Researcher: The target is dihydrofolate reductase, an enzyme of folate metabolism.

Target sequence: MIRFIWAQDANGLIGSKGKVPWYNRDDLNYFKNQTTGGIVVMGSRTWFSLGCKPLKNRHNIILTTQDDIKGYDHEDVYIAHTPQEVIEVYENSSLDLWIIGGAMTYKTFEPWCEEAVVSTVEGEYEGDTYYKGLENKLTEENVVVTMKGDGFTVKHYKVK

Starting binder: SEAARMRADLHRIVPEDDPDTRAAIDELFDEYEDGVRNGTDYPSEAALHHSAEMLRMVLLGDN

Computed backbone of the complex, before any changes:
């Protein structure tokens, strides 16, 4: 299945100057537990925010126009130049595909998104980055899972 | 300080053959300390914690 996953504040903010302005350890553990064993797709800015290291126990695809990127020489790291290349890898596997950010990467994969896993952390933060591309699908009618944690709530939405 | 403790804890779990991860940890914490020294609120302490935990996840994986 092709899924998006992100965390946001109460107003839909996902970032500030390339960083996430809140901290919730249990939300980060939820992200890890959901994506482990799958394929994760990210833009180059998200890759750099990970220190140019792959998320362990996942196949890491970096969607970029660059032919070479720092940290590419890891065995679980792949470069893709088009979303079609990513979809081909997914279709030739038995694994789930997770789009993990940033905002432009979500926009690129909207045509293929089947579910969205959206974590909302308590509070309102100052920042500059939002993702709004699935608003007409992120409705209570489409919620298939709700998980409430300490200081955050996760909802899984059926998009298609 | 809490930031100094977090930096030390991350360095303790970095493999000896991974200088790039050590550099990424130091860049993150140096950026925070520069912000404190210069009186900016960027990155905030919460943003530092989030970024540090992401680095921890790439280092430890699933155990």
């Amino acid at each position: 299945m092709i899924r998006f996953i992100w965390a946001q504040d109460a107003n839909g903010l996902i970032g500030s100057k390339g960083k996430v302005p809140w901290y919730n350890r249990d939300d980060l553990n939820y992200f890890k537990n959901q994506t482990t064993g799958g394929i994760v797709v990210m833009g180059s800015r998200t890759w750099f925010s990970l220190g140019c290291k792959p998320l362990k126990n996942r196949h890491n695809i970096i969607l970029t126009t660059q032919d070479d990127i720092k940290g590419y020489d890891h065995e679980d790291v792949y470069i893709a130049h088009t979303p079609q290349e990513v979809i081909e890898v997914y279709e030739n596997s038995s694994l789930d595909l997770w789009i993990i950010g940033g905002a432009m990467t979500y926009k690129t994969f909207e045509p293929w998104c089947e579910e969205a896993v959206v974590s909302t952390v308590e509070g309102e933060y100052e920042g500059d980055t939002y993702y709004k591309g699935l608003e007409n699908k992120l409705t209570e009618e489409n919620v298939v899972v709700t998980m409430k944690g300490d200081g955050f709530t996760v909802k899984h939405y059926k998009v298609k | 300080s809490e930031a100094a403790r977090m930096r030390a804890d991350l360095h303790r779990i970095v493999p000896e053959d991974d200088p790039d991860t050590r550099a990424a940890i130091d860049e993150l914490f140096d950026e925070y300390e520069d912000g404190v020294r210069n009186g900016t609120d960027y990155p905030s302490e919460a943003a530092l914690h989030h970024s540090a935990e992401m680095l921890r996840m790439v280092l430890l994986g699933d155990n």

Where does the binder sit?

Modeller: Against the target loop running through Lys19, Trp22 and Tyr23, the helix bearing Leu28, and the stretch from Leu50 to Lys56. All structures and outcomes here are computed, and none has been confirmed by experiment. Substitutions are always in the binder, and the residues they touch are the target's.

Researcher: What happens with aspartate 18 to glutamate and glutamate 53 to leucine?

Modeller: Loop residue Asp18 forms a salt bridge with Lys53, while Glu53, in the third helix, lies against Tyr23 and Leu28. The mutant is inferior by the score. The bridge survives and the leucine adds Arg25, but binder Met57 and Val58 lose Lys32 and Leu55, which may outweigh that.

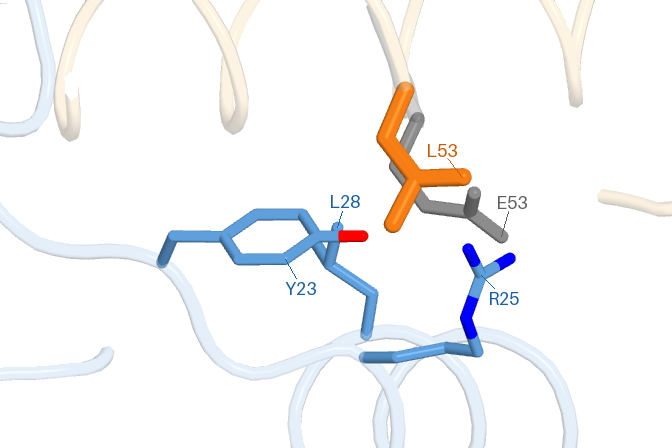
Glutamate 53 to leucine beside Tyr23, Arg25 and Leu28, with the old side chain gray, the new one orange and target residues blue. In every panel, a dashed line is a polar contact in that particular model; the text goes by what most predictions agree on, which may be fewer bonds.

Researcher: And aspartate 18 to tryptophan, leucine 55 to phenylalanine and methionine 57 to leucine?

Modeller: Asp18 pairs with Lys53; in the third helix, Leu55 grazes Leu50 and Gly51, and Met57 rests on Lys32. The score is essentially unchanged. The new side chains pack against Lys53, Leu50 and Lys32 respectively, so the salt bridge seems replaceable.

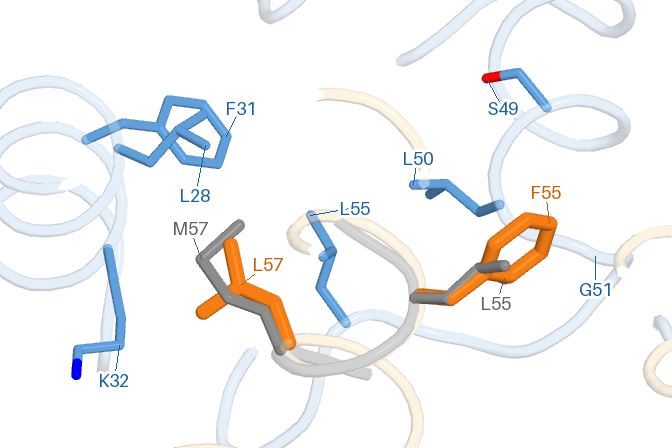
Methionine 57 to leucine and leucine 55 to phenylalanine, near Lys32, Leu50 and Gly51.

Researcher: What about tyrosine 42 to methionine with leucine 60 to tyrosine?

Modeller: Loop residue Tyr42 hydrogen-bonds to the Lys17 backbone and leans on Lys17 and Lys19; Leu60 only brushes Lys56. The modelled interface deteriorates sharply. Met42 finds no stable partner and Tyr60 remains peripheral. The lost loop contacts may matter, though either substitution could be responsible.

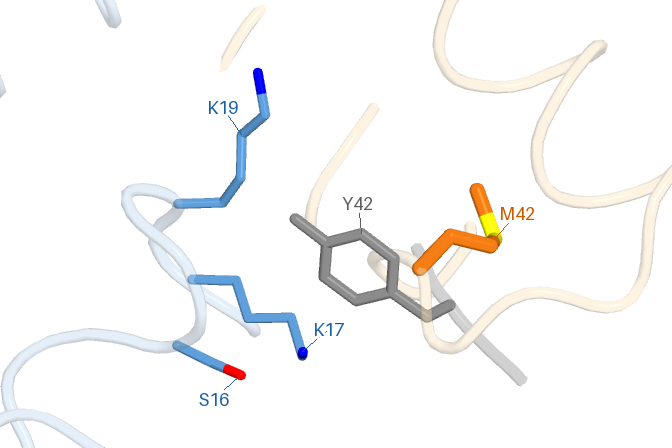
Tyrosine 42 to methionine, by Ser16, Lys17 and Lys19.

Researcher: Take alanine 24 to lysine, glutamate 53 to lysine and valine 58 to methionine.

Modeller: Ala24, in the second helix, skims Gly51. Glu53 meets Tyr23 and Leu28, and Val58 meets Leu50, Lys53 and Leu55. The predicted loss is large, with no reliable placement of the binder. Added positive charge plausibly suits this lysine-rich site poorly.

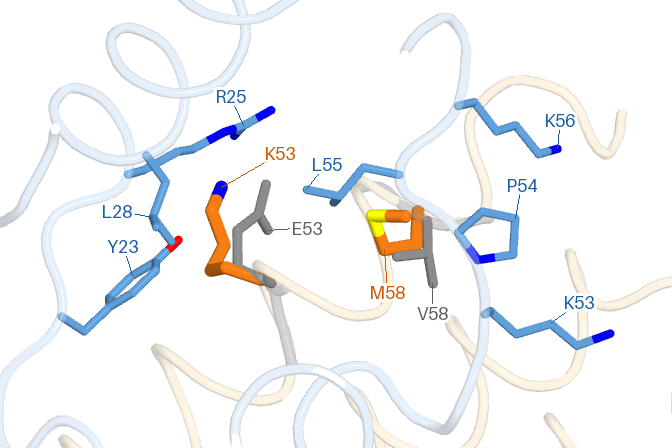
Glutamate 53 to lysine and valine 58 to methionine, overlaid on the earlier pose near Tyr23, Arg25 and Lys53.

Researcher: How do aspartate 18 to serine and alanine 24 to serine fare?

Modeller: Asp18 has its bridge to Lys53, and Ala24 hardly reaches Gly51. This mutant is far superior by the score and becomes the current lead. Ser18 hydrogen-bonds to Lys53, Ser24 lightly touches Phe48 and Gly51, and binder Thr21 gains a hydrogen bond to the Gly51 backbone. Small polar residues may seat this region better, but that Thr21 bond also appears in mutants that bring no gain.

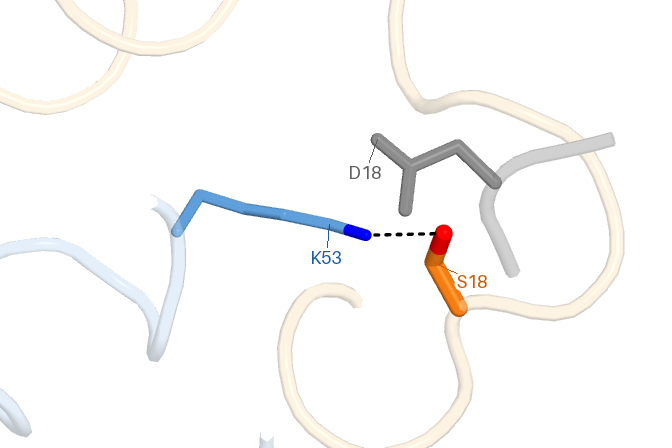
Aspartate 18 to serine, beside Lys53.

Researcher: From there, alanine 47 to glycine, glutamate 53 to serine and asparagine 63 to tyrosine?

Modeller: Ala47, in the third helix, sits on Pro21. Glu53 touches Tyr23 and Leu28 and here pairs with Arg25, while terminal Asn63 scarcely meets Lys32. The modelled interface improves, and all three substitutions join the current lead. Tyr63 nestles among Leu28, Phe31, Leu50 and Leu55, with a backbone hydrogen bond to Arg58. Ser53 hydrogen-bonds to Tyr23, Gly47 makes only faint contact, and binder Ser24 now bonds to the Phe48 backbone. Burying a ring in that hydrophobic patch is a likely contributor, though it is not isolated.

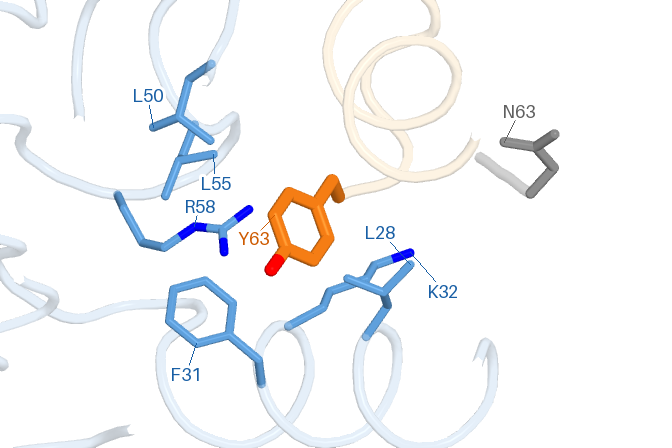
Asparagine 63 to tyrosine among Leu28, Phe31, Leu50 and Leu55, with the old binder overlaid on the new pose.

Researcher: What of glycine 47 to tryptophan and histidine 50 to methionine?

Modeller: Gly47 grazes Val20, Pro21 and Trp22. His50, a turn along the helix, packs against Val20, Trp22, Tyr23 and Leu28 and hydrogen-bonds to the Asn24 backbone. The pair is expected to reduce affinity greatly. Trp47 reaches Ser16, Lys17, Lys19 and Pro21, but Met50 gives up Val20, Leu28 and the hydrogen bond. The added bulk apparently cannot compensate.

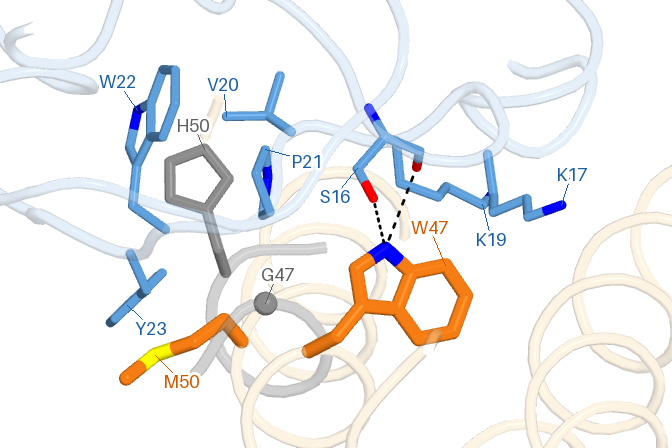
Histidine 50 to methionine and glycine 47 to tryptophan, along the loop from Ser16 to Tyr23.

Researcher: Consider aspartate 20 to glycine, alanine 46 to phenylalanine and histidine 50 to glutamine.

Modeller: Asp20, in the second helix, contacts Cys52 and Lys70; Ala46 rests on Trp22; His50 spans Val20 to Leu28. The mutant is much inferior by the score. Gly20 keeps only glancing contacts, Phe46 moves to Tyr125, and Gln50 bonds to the Tyr23 backbone instead, losing Val20 and Leu28. Polarity alone may not replace the histidine.

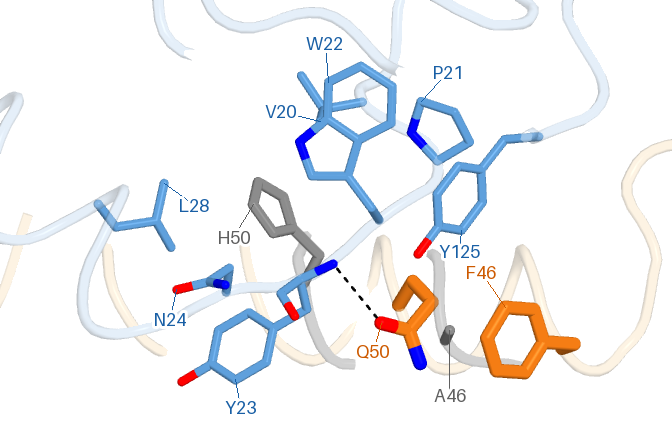
Histidine 50 to glutamine and alanine 46 to phenylalanine, with Trp22, Tyr23, Asn24 and Tyr125.

Researcher: And aspartate 20 to asparagine, serine 53 to lysine and valine 58 to alanine?

Modeller: Asp20 lies against Cys52 and Lys70, Ser53 bonds to Tyr23, and Val58 touches Lys53. A heavy predicted loss follows, and no dependable pose emerges. Removing an acid and adding a lysine near target Arg25 may again make the binder too positive.

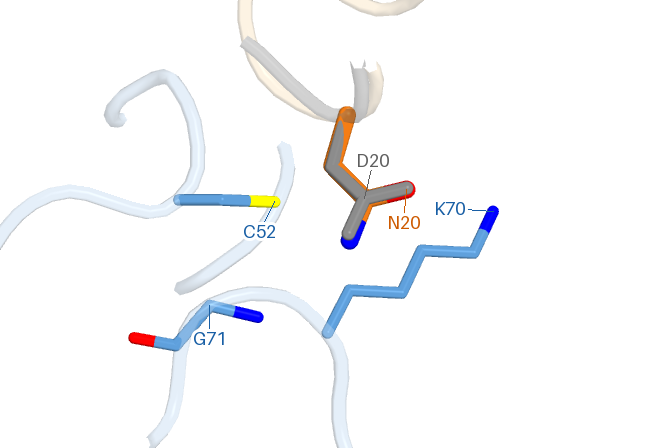
Aspartate 20 to asparagine, overlaid on the earlier pose by Cys52, Lys70 and Gly71.

Researcher: Suppose aspartate 20 to proline, alanine 23 to glycine and serine 24 to glutamine.

Modeller: In the second helix, Asp20 meets Cys52 and Lys70, Ala23 meets Phe48, and Ser24 packs on Phe48 and Gly51, bonding to the Phe48 backbone. The modelled interface deteriorates severely, leaving the binder's position uncertain. Glycine may loosen the helix, and glutamine may be too long for this close approach.

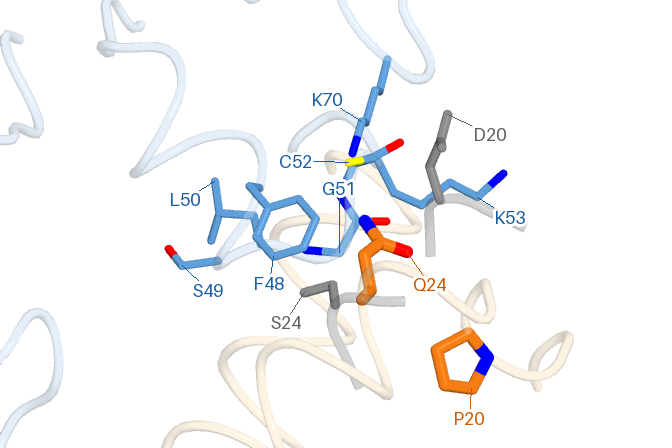
Aspartate 20 to proline and serine 24 to glutamine, overlaid on the earlier pose near Phe48, Gly51 and Lys70.

Researcher: What do threonine 21 to leucine, histidine 49 to isoleucine and histidine 50 to phenylalanine do?

Modeller: Thr21 bonds to the Gly51 backbone, His49 leans on Tyr23, and His50 combines packing with its Asn24 bond. They are expected to reduce affinity substantially. Ile49 and Phe50 keep their packing partners, but neither Leu21 nor Phe50 retains its hydrogen bond, suggesting that shape alone is insufficient.

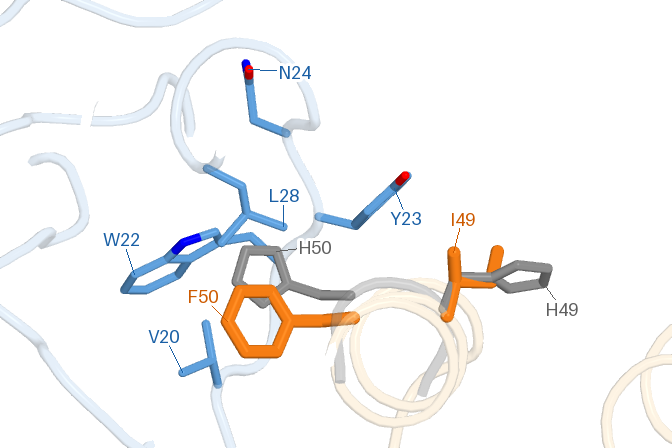
Histidine 50 to phenylalanine and histidine 49 to isoleucine, near Trp22, Tyr23, Asn24 and Leu28.

Researcher: How about alanine 46 to isoleucine with histidine 50 to arginine?

Modeller: Ala46 touches Trp22, and His50 lies among Val20, Trp22, Tyr23 and Leu28. By the score, the mutant is far inferior. Both new side chains pack only on Tyr23, and binder Ser44 loses its bond to the Pro21 backbone. The larger residues probably fit this loop poorly.

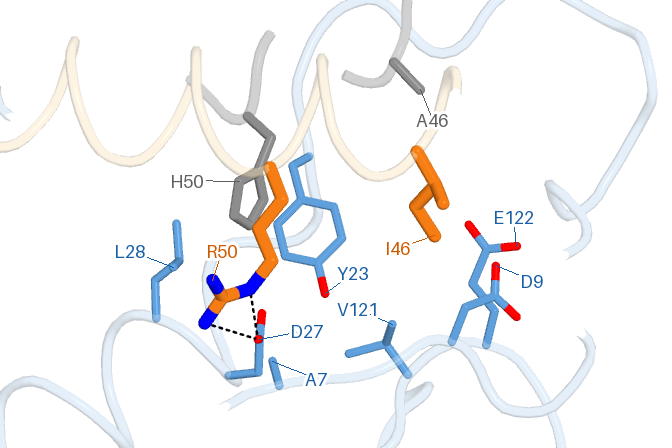
Histidine 50 to arginine and alanine 46 to isoleucine, with Tyr23, Asp27 and Leu28.

Researcher: Then glutamate 27 to alanine, tyrosine 42 to leucine and alanine 46 to asparagine?

Modeller: Glu27, in the second helix, pairs with Arg45 and touches Phe48. Tyr42 bonds to the Ser16 and Lys17 backbones, and Ala46 sits on Trp22. There is no appreciable predicted change. Ala27 keeps Phe48, Asn46 keeps Trp22, and Leu42 shifts to Glu126. The salt bridge and the tyrosine's bonds therefore look dispensable in this combination.

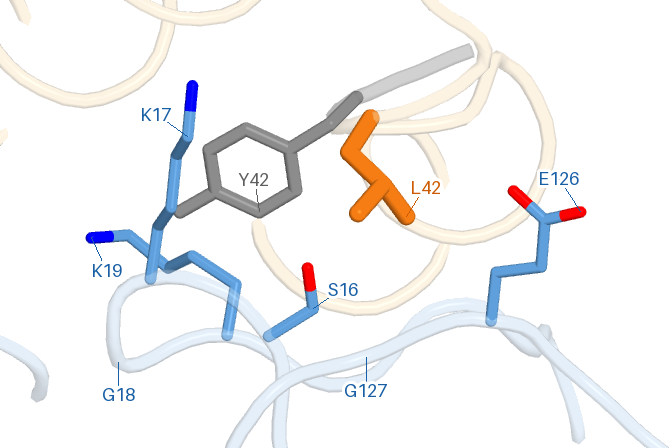
Tyrosine 42 to leucine, with Ser16, Lys17 and Glu126.

Researcher: What follows from glycine 47 to isoleucine, histidine 49 to methionine and methionine 54 to phenylalanine?

Modeller: Gly47 skims the loop at Pro21, His49 touches Tyr23, and Met54, further along the third helix, meets Leu28 and Leu50. The score stays about level. Ile47 gains Lys19 and Pro21, Met49 loses steady contact, and Phe54 keeps both leucines. Gains and losses may cancel.

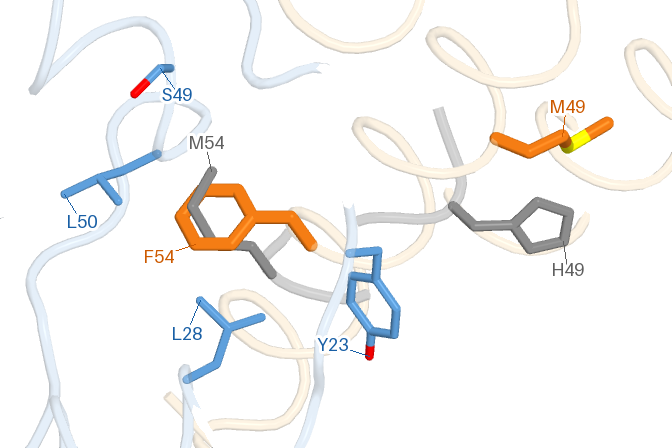
Methionine 54 to phenylalanine and histidine 49 to methionine, near Tyr23, Leu28 and Leu50.

Researcher: And tyrosine 42 to phenylalanine with methionine 54 to phenylalanine?

Modeller: Tyr42 holds Ser16 and Lys17, while Met54 contacts Leu28 and Leu50. This brings a predicted loss. Phe42 trades Ser16 for Glu126 and Gly127, Phe54 adds Val20, and binder Ser18, Ser44 and Ala46 lose contacts. Since leucine at 42 and phenylalanine at 54 are tolerated in other mutants, the cause is unclear.

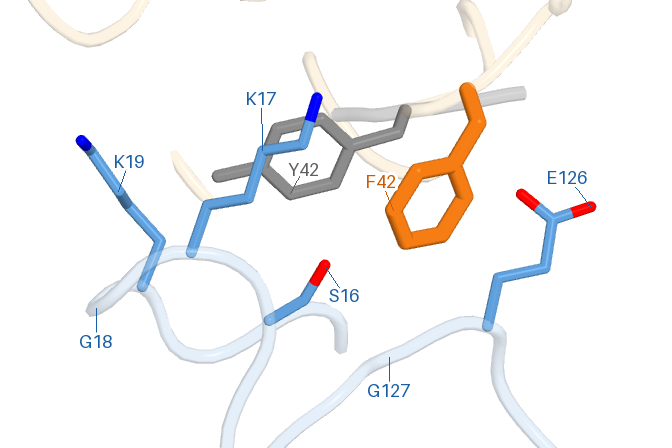
Tyrosine 42 to phenylalanine, with Ser16, Lys17, Glu126 and Gly127.

Researcher: What about serine 18 to tyrosine and histidine 50 to aspartate?

Modeller: Ser18 bonds to Lys53, and His50 bonds to Asn24 amid hydrophobic neighbours. The modelled interface deteriorates drastically, and the binder cannot be placed with confidence. Tryptophan is tolerated at 18 earlier, so a short, charged aspartate in the histidine's place is the likelier cause.

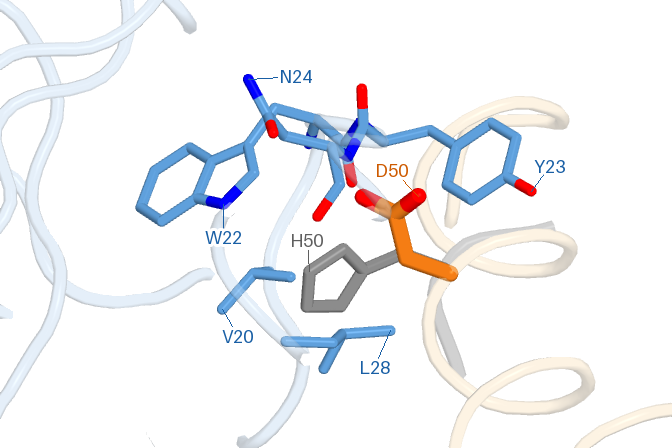
Histidine 50 to aspartate, overlaid on the earlier pose among Val20, Trp22, Tyr23 and Leu28.

Researcher: How do glutamate 27 to arginine, histidine 49 to arginine and tyrosine 63 to asparagine fare?

Modeller: Glu27 meets Arg45 and Phe48, His49 meets Tyr23, and Tyr63 fills the patch around Phe31. The predicted loss is large. Arg49 keeps Tyr23, but Arg27 and Asn63 have no lasting partners. Both the vacated patch and repulsion from Arg45 could contribute.

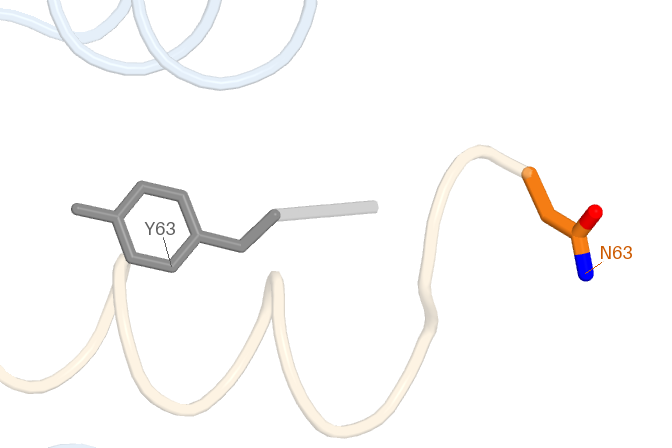
Tyrosine 63 to asparagine, with the old binder overlaid on the new pose and no target residue close enough to draw.

Researcher: Which design is best overall?

Modeller: The current lead, carrying Ser18, Ser24, Gly47, Ser53 and Tyr63. Its modelled interface is confident, and it is expected to enhance affinity greatly over the start.

Final binder: SEAARMRADLHRIVPEDSPDTRASIDELFDEYEDGVRNGTDYPSEAGLHHSASMLRMVLLGDY

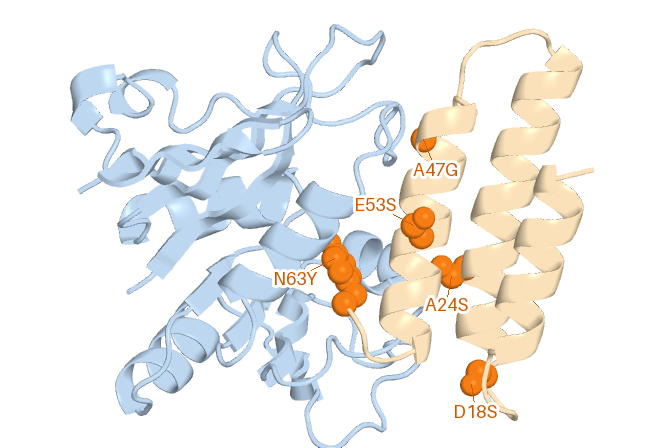
The final complex, with the target pale blue, the binder pale orange and side chains differing from the start as orange spheres.

Researcher: So what does this target want from a binder?

Modeller: The predictions favor histidine at binder position 50, packing into the target's Val20 to Leu28 stretch while bonding to its backbone; every mutant replacing it scores far lower. They favor an aromatic ring at 63 against target Leu28, Phe31, Leu50 and Leu55, with a hydrophobic residue at 54 nearby. Small hydroxyl side chains suit 18, 21, 24 and 53, reaching target Lys53, Gly51, Phe48 and Tyr23 respectively, and aspartate suits 20, near target Lys70.

Because the substitutions come in groups, each preference is an inference. The predictions argue against adding lysine or arginine facing this basic site, lengthening binder residue 24, and trading backbone hydrogen bonds at 21 and 50 for hydrophobic bulk.